Reshaping a nanobody against a Paraburkholderia universal stress protein

The target, a universal stress protein from Paraburkholderia or possibly one domain of it: MFNILLVPLDGSPQSARVIDLVSRVAAPGTATVHLLCVVDPSYLLPPGSESDVAPDGQNYPSAYAQTSIAQSVLTAAGAQLADRNFTVEQHLCTGNSPADVVIEQARLLAAEVIVMGHHHLSRLRRWANPSTSGEVIDRSPCAVLIETRDKG

The starting nanobody, numbered sequentially along its chain: QVQLVETGGGLVQAGGSLRLSCAASGNDFSVNYMGWYRQAPGKQRELVAAIRSNGRTYYADSVQGRFTISRDNAKNAVYLQMNSLTPEDTAVYFCNAMITFPGGNPISIDYWGQGTQVTVSS

Co-folded model of the target and the binder:
């Protein structure tokens, strides 16, 4: 049983399976589950800003929309794990390399395991060359548990 | 909201020392951890050192034994004492903090300073 878990989430349908996998490898009451969402700072505006237009003039989800989605993902996952009596901490980090952020947080938090999905499920163009989970596996300071199934 | 203000960068001879400082200023917040990252030209940033509110520290292997991180909880400040500097330590050093605001949202959010240049001449 692991006591300090890092769980990167991207809001894909696979996230529900990742949360379920946490329950199989950690005990409520003794484990702390660290949920992590990474947002790309290229599209993140300062707090209090409102914009539907990114700095490059393209029509992306606003920085508030991306942050709001990440907060919603963390809140929902946190509630599911809290309902199972896990201690949960939720983290929203910025970074243009999600793998770097995951590795850095694993070190900072002294995570014993990283539990994550295979990112290619929601990224058609990246399925031929998925990088985030592969980079995490190659560079992780701790055990890595990968959920490979697409949907719950 | 929260601003991270960095000081202490500059030019130093190899074998020398520098002390970086960073303070989080703003209204009511809790700091989960503070730390330092660095980025040399053409390289990815790397986590150098961090300290949590409970005093737990982290150091990258490349700086272990030469760098010391400390914090002043009353000032929400973090300090990085950098000793035995070498040209490989030349980089922009960024202060980083994970911050939670009171008022219901438990999610911690990272904040970053603008960076301070450290240059170590041979």
């Amino acid at each position: 049983m692991f006591n300090i878990l890092l769980v990167p989430l991207d809001g894909s349908p696979q996230s529900a399976r990742v949360i379920d996998l946490v329950s199989r490898v950690a005990a409520p009451g003794t484990a702390t589950v660290h949920l992590l969402c990474v947002v790309d700072p290229s599209y993140l505006l300062p707090p209090g800003s409102e914009s539907d237009v990114a700095p490059d003039g393209q029509n992306y989800p606003s920085a508030y929309a991306q942050t709001s989605i990440a907060q919603s993902v963390l809140t929902a996952a946190g509630a599911q794990l809290a309902d199972r009596n896990f201690t949960v901490e939720q983290h929203l980090c910025t970074g243009n390399s999600p793998a770097d952020v995951v590795i850095e947080q694993a070190r900072l938090l002294a995570a014993e395991v990283i539990v994550m999905g295979h990112h290619h499920l929601s990224r058609l163009r990246r399925w031929a060359n998925p990088s985030t989970s592969g980079e995490v596996i190659d560079r992780s300071p701790c055990a890595v548990l990968i959920e490979t199934r697409d949907k719950g | 909201q929260v601003q991270l203000v960095e000081t202490g960068g500059g030019l130093v001879q190899a074998g020398g020392s520098l002390r970086l400082s960073c303070a989080a200023s703003g209204n009511d917040f809790s700091v989960n951890y503070m730390g330092w990252y660095r980025q040399a030209p053409g390289k990815q940033r790397e986590l150098v050192a961090a300290i949590r509110s409970n005093g737990r520290t982290y150091y990258a292997d490349s700086v272990q034994g030469r760098f010391t991180i400390s914090r002043d909880n009353a000032k929400n400040a973090v300090y990085l004492q950098m000793n035995s500097l070498t040209p490989e330590d030349t980089a922009v050093y960024f202060c980083n903090a994970m911050i939670t605001f009171p008022g219901g949202n438990p999610i911690s959010i990272d904040y970053w300073g603008q960076g301070t240049q450290v240059t170590v001449s041979s």

All structures and effects here are model-based predictions, and none has been tested in the lab.

Problem: The first round changes the nanobody's Ala50 to Val and Tyr111 to Ile. Ala50, in CDR2, rests against the target's Leu108, while Tyr111, in CDR3, has no steady partner. How does this compare with the starting design, our template?

Solution: Predicted binding is weaker. Val50 still meets Leu108, but the nanobody's Arg52 trades a salt bridge with target Glu89 for a hydrogen bond to the Leu108 backbone. Its Met98 and Ile109 also lose touch with target Cys93 and Leu92, respectively. Valine may nudge the interface, though either replacement could be responsible.

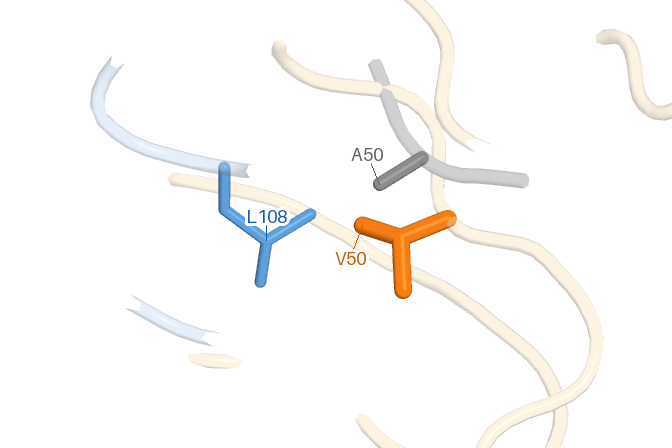
Ala50 to Val beside target Leu108, with the old side chain gray, the new one orange and the target's residues blue. Throughout, dashed lines are the polar contacts of just the one model drawn; the text counts only contacts that most of the models share.

Problem: Arg52 forms that salt bridge with target Glu89. Ser108, in CDR3, pairs its backbone with target Gln90 and Leu92, and also hydrogen-bonds to His91 and the Gln90 backbone. What follows from Arg52 to Gly with Ser108 to Gly?

Solution: The predicted effect is strongly negative, and the nanobody can no longer be placed reliably. Glycine removes both side chains and adds flexibility, which probably makes pairing with the target's strand more costly.

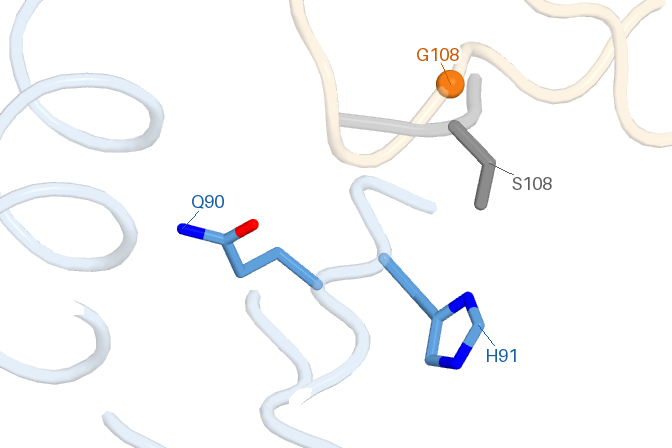
Ser108 to Gly, overlaid on the earlier design's pose, with target Gln90 and His91.

Problem: Tyr111 makes no lasting contact with the target. Does Tyr111 to Met matter?

Solution: It is predicted to be deleterious. Met111 finds no partner either, so the contacts don't explain the result. It does caution against blaming valine alone for the first round.

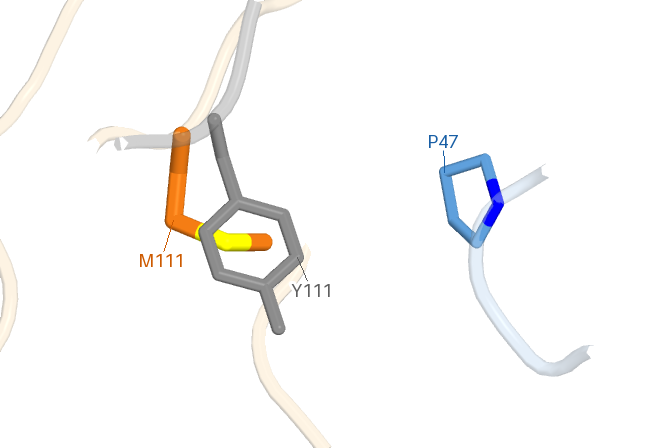
Tyr111 to Met, shown with target Pro47.

Problem: Arg56, in CDR2, only grazes Ala110 in a target loop. What does Arg56 to Tyr do?

Solution: Predicted binding is stronger, and this becomes the template. Tyr56 settles against Ala110, where a flat ring may cover the small methyl group better than a mobile, charged chain. The gain comes even though Arg52 loses its salt bridge and the nanobody's Ile109 slips from target Leu92.

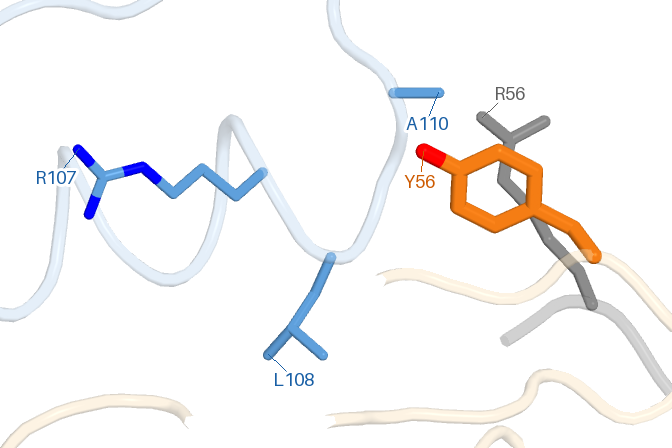
Arg56 to Tyr with target Arg107, Leu108 and Ala110.

Problem: Arg52 now hydrogen-bonds to the backbone of target Leu109. Asp110, in CDR3, pairs its backbone with target Leu92, lies against Cys93 and hydrogen-bonds to Thr94's backbone and side chain. How do Arg52 to Ser and Asp110 to Gly fare?

Solution: The pair is predicted to destabilize the complex severely, leaving no trustworthy binding position. Serine is probably too short to stand in for arginine, and glycine has no carboxylate to offer Thr94. The two effects cannot be separated.

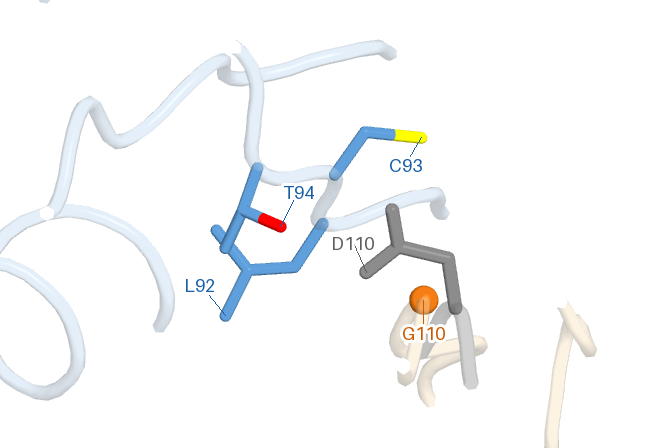
Asp110 to Gly with target Leu92, Cys93 and Thr94.

Problem: Ile107, in CDR3, nestles between the target's helical Gln71 and Leu74 and its strand residue Gln90. Next door, Ser108 bonds to that strand. What about Ile107 to Leu with Ser108 to Asp?

Solution: The variant underperforms by a wide margin in silico, and its docking becomes uncertain. Aspartate cannot donate a hydrogen bond to a backbone carbonyl as serine's hydroxyl can, and its charge may be hard to bury. Leucine's different shape could add to the cost.

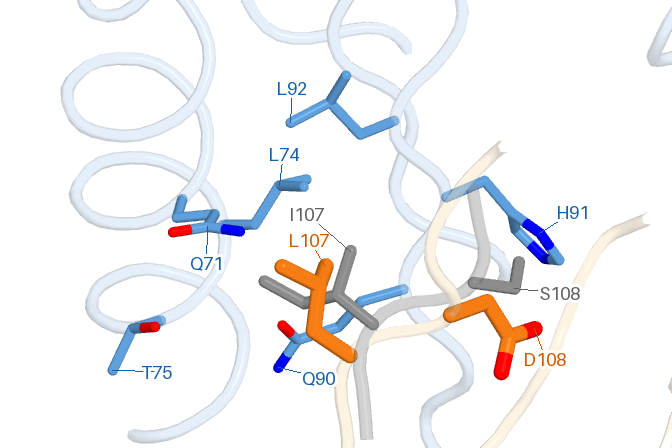
Ile107 to Leu and Ser108 to Asp with target Gln71, Leu74, Thr75 and Gln90 through Leu92.

Problem: Ile107 sits by target Gln71, Leu74 and Gln90, and Asp110 holds Leu92 through Thr94. What happens with Ile107 to Asn and Asp110 to Ile?

Solution: Predicted binding is much weaker, with no well-defined complex. A polar amide now occupies a hydrophobic packing position, and a hydrocarbon occupies a hydrogen-bonding one. Both are plausible mismatches.

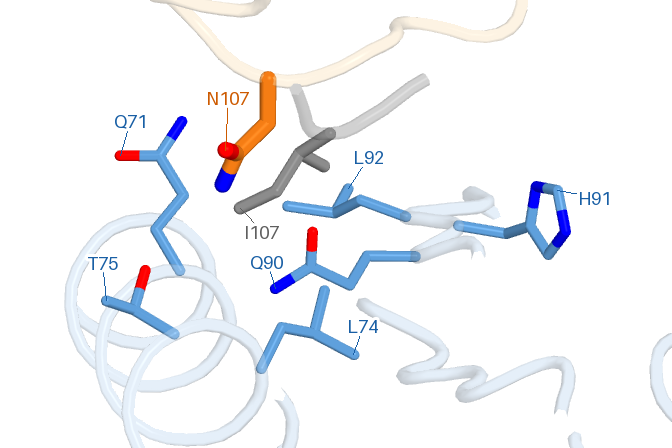
Ile107 to Asn, overlaid on the earlier design's pose, with target Gln71, Leu74, Thr75 and Gln90 through Leu92.

Problem: Tyr33, in CDR1, hydrogen-bonds to target Gln105 and leans on Leu108. Thr57, in CDR2, has no consistent target contact. What is the effect of Tyr33 to Thr with Thr57 to Ile?

Solution: The combination outperforms in silico and becomes the template. Thr33 keeps the Leu108 contact without the hydrogen bond, and Ile57 stays clear of the target. A smaller residue at 33 may let the helix sit more comfortably, or isoleucine may support CDR2's shape. Neither can be credited alone.

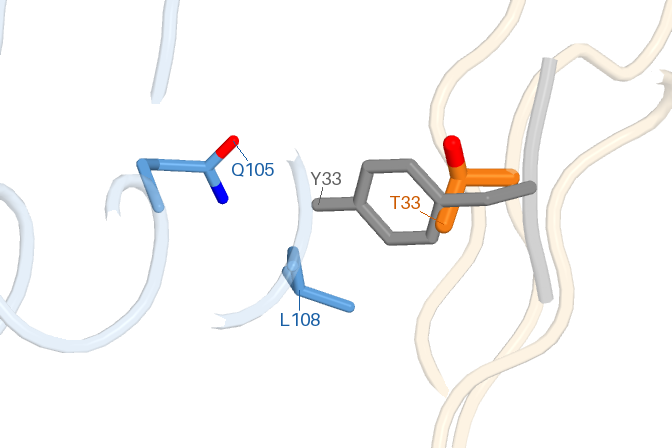
Tyr33 to Thr with target Gln105 and Leu108.

Problem: The nanobody's Asn105, in CDR3, just brushes target Gln71. Does Asn105 to Thr make a difference?

Solution: It is predicted to be neutral, so the template keeps asparagine. Thr105 has no steady contact, suggesting that the light touch contributes little.

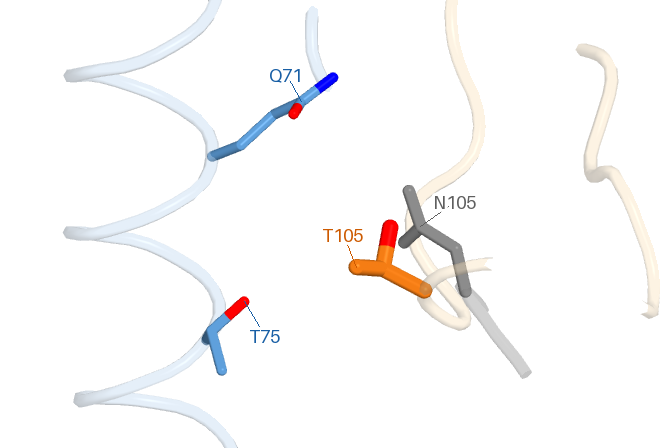
Asn105 to Thr with target Gln71 and Thr75.

Problem: In this template, Arg52 lies along target Leu108 and Leu109, while the nanobody's Ile109, in CDR3, skims target Gln71 and Leu92. How do Arg52 to Asn and Ile109 to Phe compare?

Solution: The predicted effect is negative. Phe109 makes fuller contact with Gln71 and Leu92, but Asn52 hardly reaches Leu108. Losing arginine's long aliphatic stem may outweigh what the ring adds, although the ring could carry its own cost.

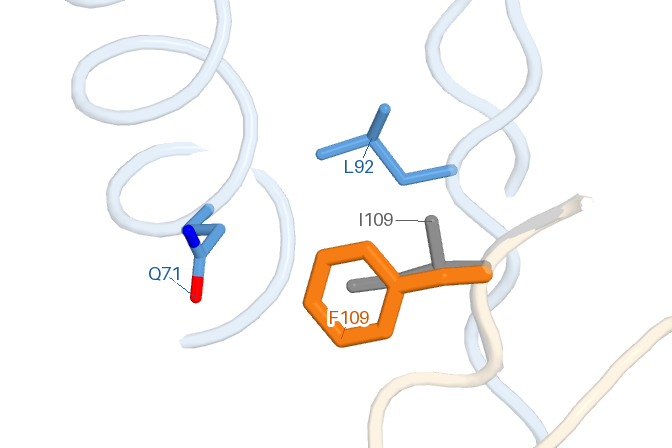
Ile109 to Phe with target Gln71 and Leu92.

Problem: Ala50 and Arg52 both touch target Leu108, and Arg52 extends to Leu109. What comes of Ala50 to Trp with Arg52 to Met?

Solution: Predicted binding is far weaker, and no convincing arrangement emerges. Methionine could mimic arginine's stem, though not its charged tip. Tryptophan is the likelier suspect, as it puts a double ring where a methyl group already reaches the target.

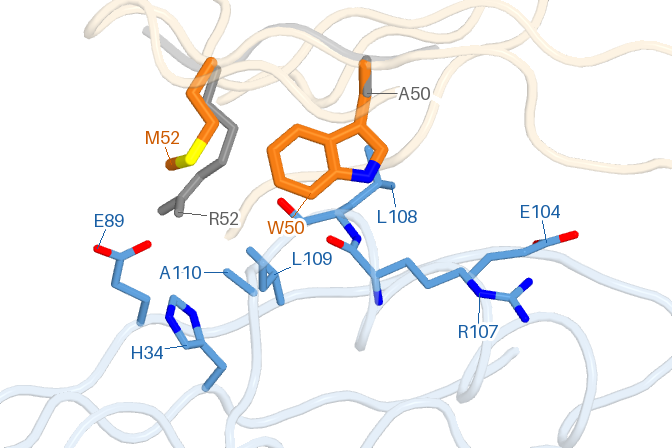
Arg52 to Met and Ala50 to Trp, overlaid on the earlier design's pose, with target His34, Glu89, Glu104 and Arg107 through Ala110.

Problem: Arg52 covers target Leu108 and Leu109, and Ile107 contacts target Gln71, Leu74 and Gln90. What do Arg52 to Ala and Ile107 to Arg bring?

Solution: They are predicted to be highly deleterious, and the nanobody's placement becomes unreliable. Alanine probably leaves a gap by the leucines, while arginine brings a long, charged chain up against Leu74. Either could unsettle the complex.

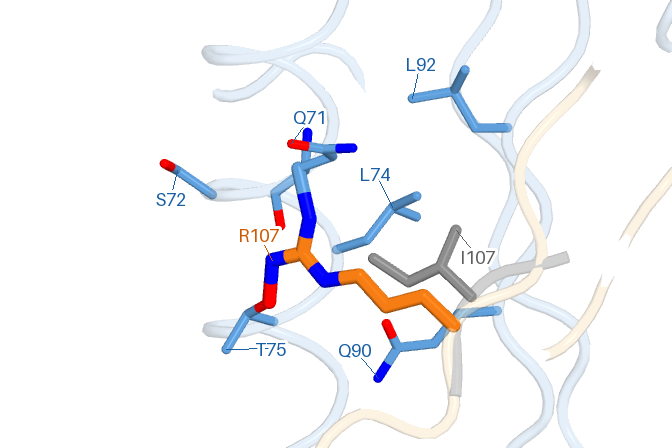
Ile107 to Arg with target Gln71, Ser72, Leu74, Thr75, Gln90 and Leu92.

Problem: Ile107 meets the target's strand at Gln90, and Asp110 meets it at Leu92 through Thr94. How does the design respond to Ile107 to Leu with Asp110 to Tyr?

Solution: It underperforms badly in silico, without a dependable binding mode. Tyrosine's ring is unlikely to reproduce the short carboxylate's bonds to Thr94 and may crowd the strand, but leucine's share remains open.

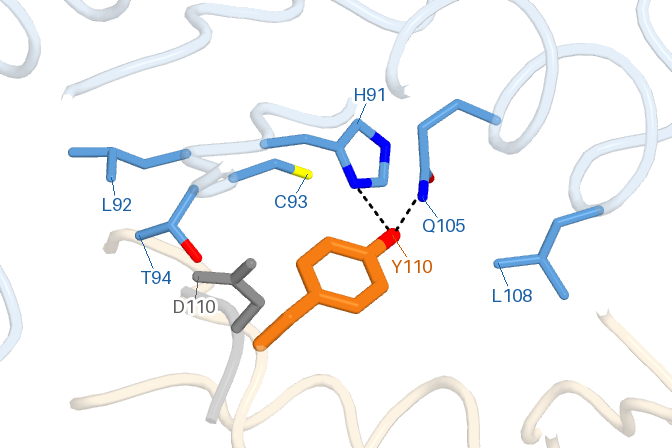
Asp110 to Tyr with target His91 through Thr94, Gln105 and Leu108.

Problem: Ala50 presents just a methyl group to target Leu108. What does Ala50 to Ile do by itself?

Solution: The predicted effect is sharply negative, and the complex loses its defined geometry. Isoleucine suits a leucine neighbor chemically, so lack of room is the probable cause.

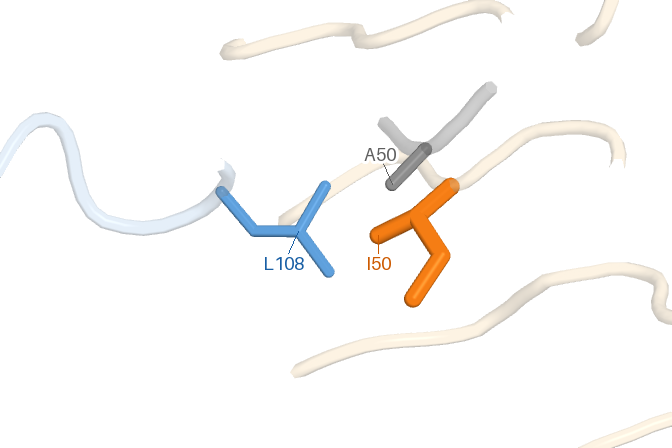
Ala50 to Ile beside target Leu108.

Problem: Ile107 fits among target Gln71, Leu74 and Gln90. How does Ile107 to Leu fare alone?

Solution: Predicted binding is weaker. Leu107 keeps Gln71 and Gln90 and gains His91 and Leu92, but loses Leu74. Isoleucine's branching seems better placed to reach the helix, and it also favors an extended backbone. This milder setback suggests that the replacements at 108 and 110 added to the large losses seen earlier with leucine.

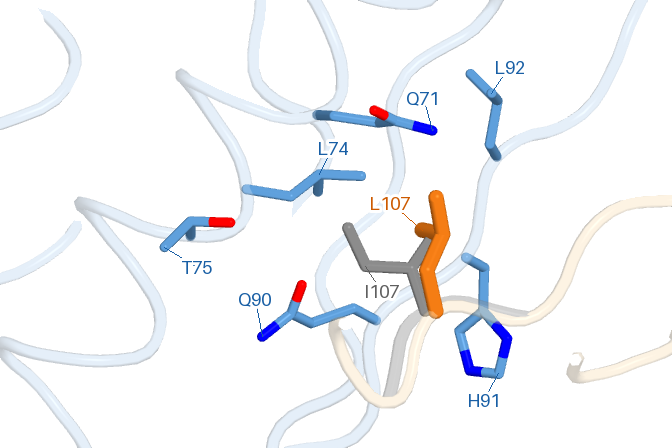
Ile107 to Leu with target Gln71, Leu74, Thr75 and Gln90 through Leu92.

Problem: Asp110 pairs with the target's Leu92 backbone, touches Cys93 and bonds to Thr94. What is the result of Asp110 to Thr?

Solution: It is predicted to destabilize the complex. Thr110 preserves the backbone pairing and the Cys93 contact but drops the bonds to Thr94, which the nanobody's Trp112 now engages. That substitute apparently falls short, pointing to the carboxylate as an important part of this anchor.

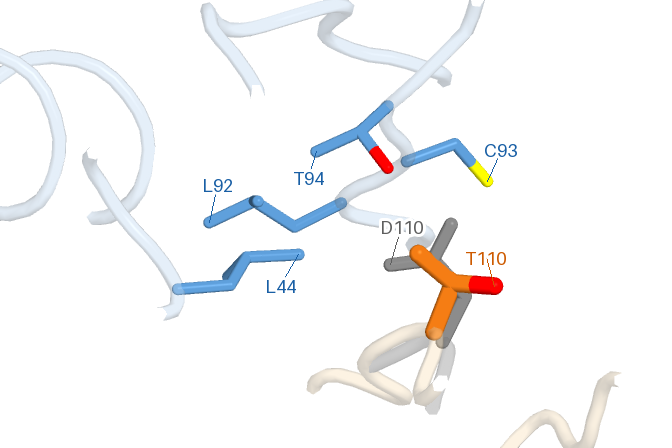
Asp110 to Thr with target Leu44, Leu92, Cys93 and Thr94.

Problem: Ala50 sits against target Leu108. What about Ala50 to Leu, which branches farther from the backbone than isoleucine?

Solution: Again predicted binding is much weaker, and the nanobody has no clear place on the target. Moving the branch doesn't help. Every larger residue tried here appears in a poorer design, consistent with a tight size limit.

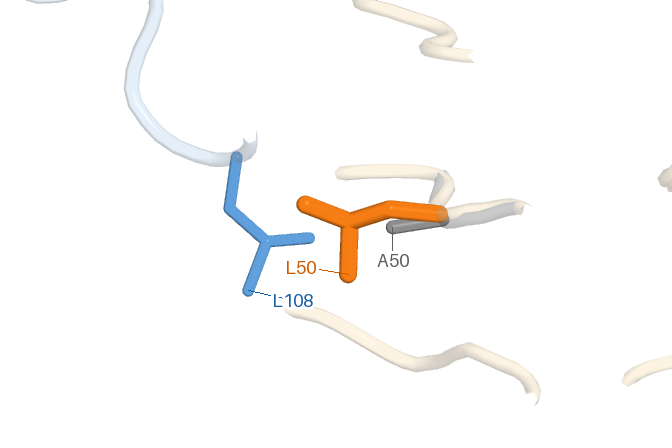
Ala50 to Leu, overlaid on the earlier design's pose, beside target Leu108.

Problem: Tyr56 rests on target Ala110. What happens with Tyr56 to Arg, restoring the original residue?

Solution: The predicted effect is about neutral, and the template keeps tyrosine. Arg56 only brushes target Leu109 and Ala110, while the nanobody's Tyr58 picks up Leu108, perhaps compensating. Tyrosine's earlier advantage seems to depend on context, since it fades with Thr33 and Ile57 present.

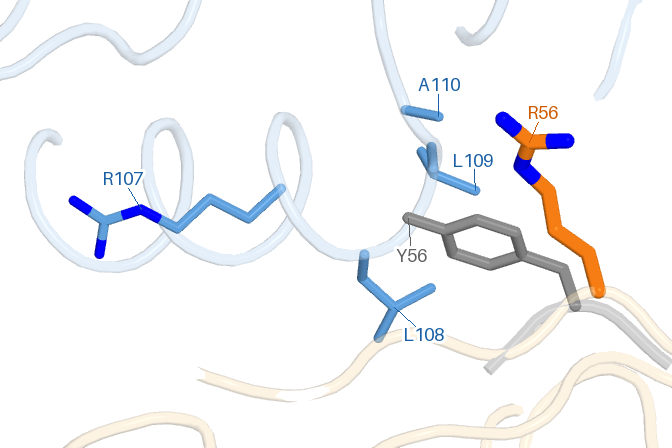
Tyr56 to Arg with target Arg107, Leu108, Leu109 and Ala110.

The best design carries Tyr33 to Thr, Arg56 to Tyr and Thr57 to Ile. It far outperforms the start in silico, and its interface is predicted with confidence.

Its sequence: QVQLVETGGGLVQAGGSLRLSCAASGNDFSVNTMGWYRQAPGKQRELVAAIRSNGYIYYADSVQGRFTISRDNAKNAVYLQMNSLTPEDTAVYFCNAMITFPGGNPISIDYWGQGTQVTVSS

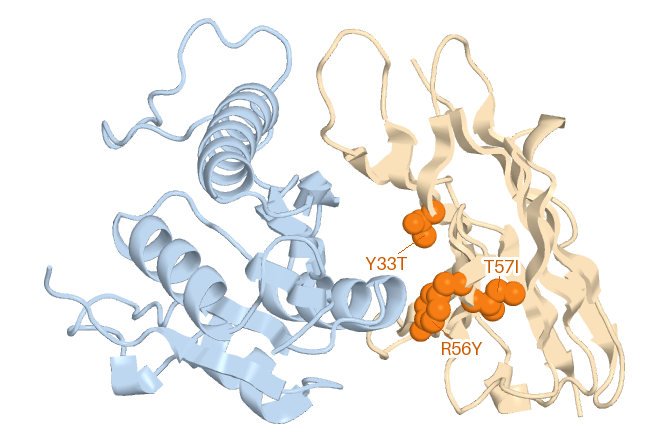
The final complex, with the target pale blue, the nanobody pale orange and side chains that differ from the start as orange spheres.

Along the target's strand from Gln90 to Thr94, the predictions favor a CDR3 that pairs backbone to backbone and adds closely fitted side chains. That means isoleucine at 107 to reach target Leu74, and aspartate at 110 to bond with Thr94. Serine at 108 supplies a small hydroxyl for Gln90 and His91, though it was never replaced alone. Keeping Tyr111 is also favored, despite its lack of steady contacts.

On the target's helix around Leu108, the predictions favor alanine at nanobody position 50 and a long arginine at 52, although every change to Arg52 came with another replacement. Thr33 with Ile57 is favored as a pair, and position 56 accepts tyrosine or arginine in that setting. Other nanobody contacts were never varied: Arg45 forms a salt bridge with target Glu104, flanked by Tyr37 and Leu47, while Tyr58 meets Arg107 and Met98 meets Cys93.

The predictions argue against bulk at 50, shortening 52, polar or charged residues at 107, glycine or aspartate at 108, and giving up the carboxylate at 110. Even isoleucine to leucine has a predicted cost, so at these positions shape appears to matter as much as chemical class.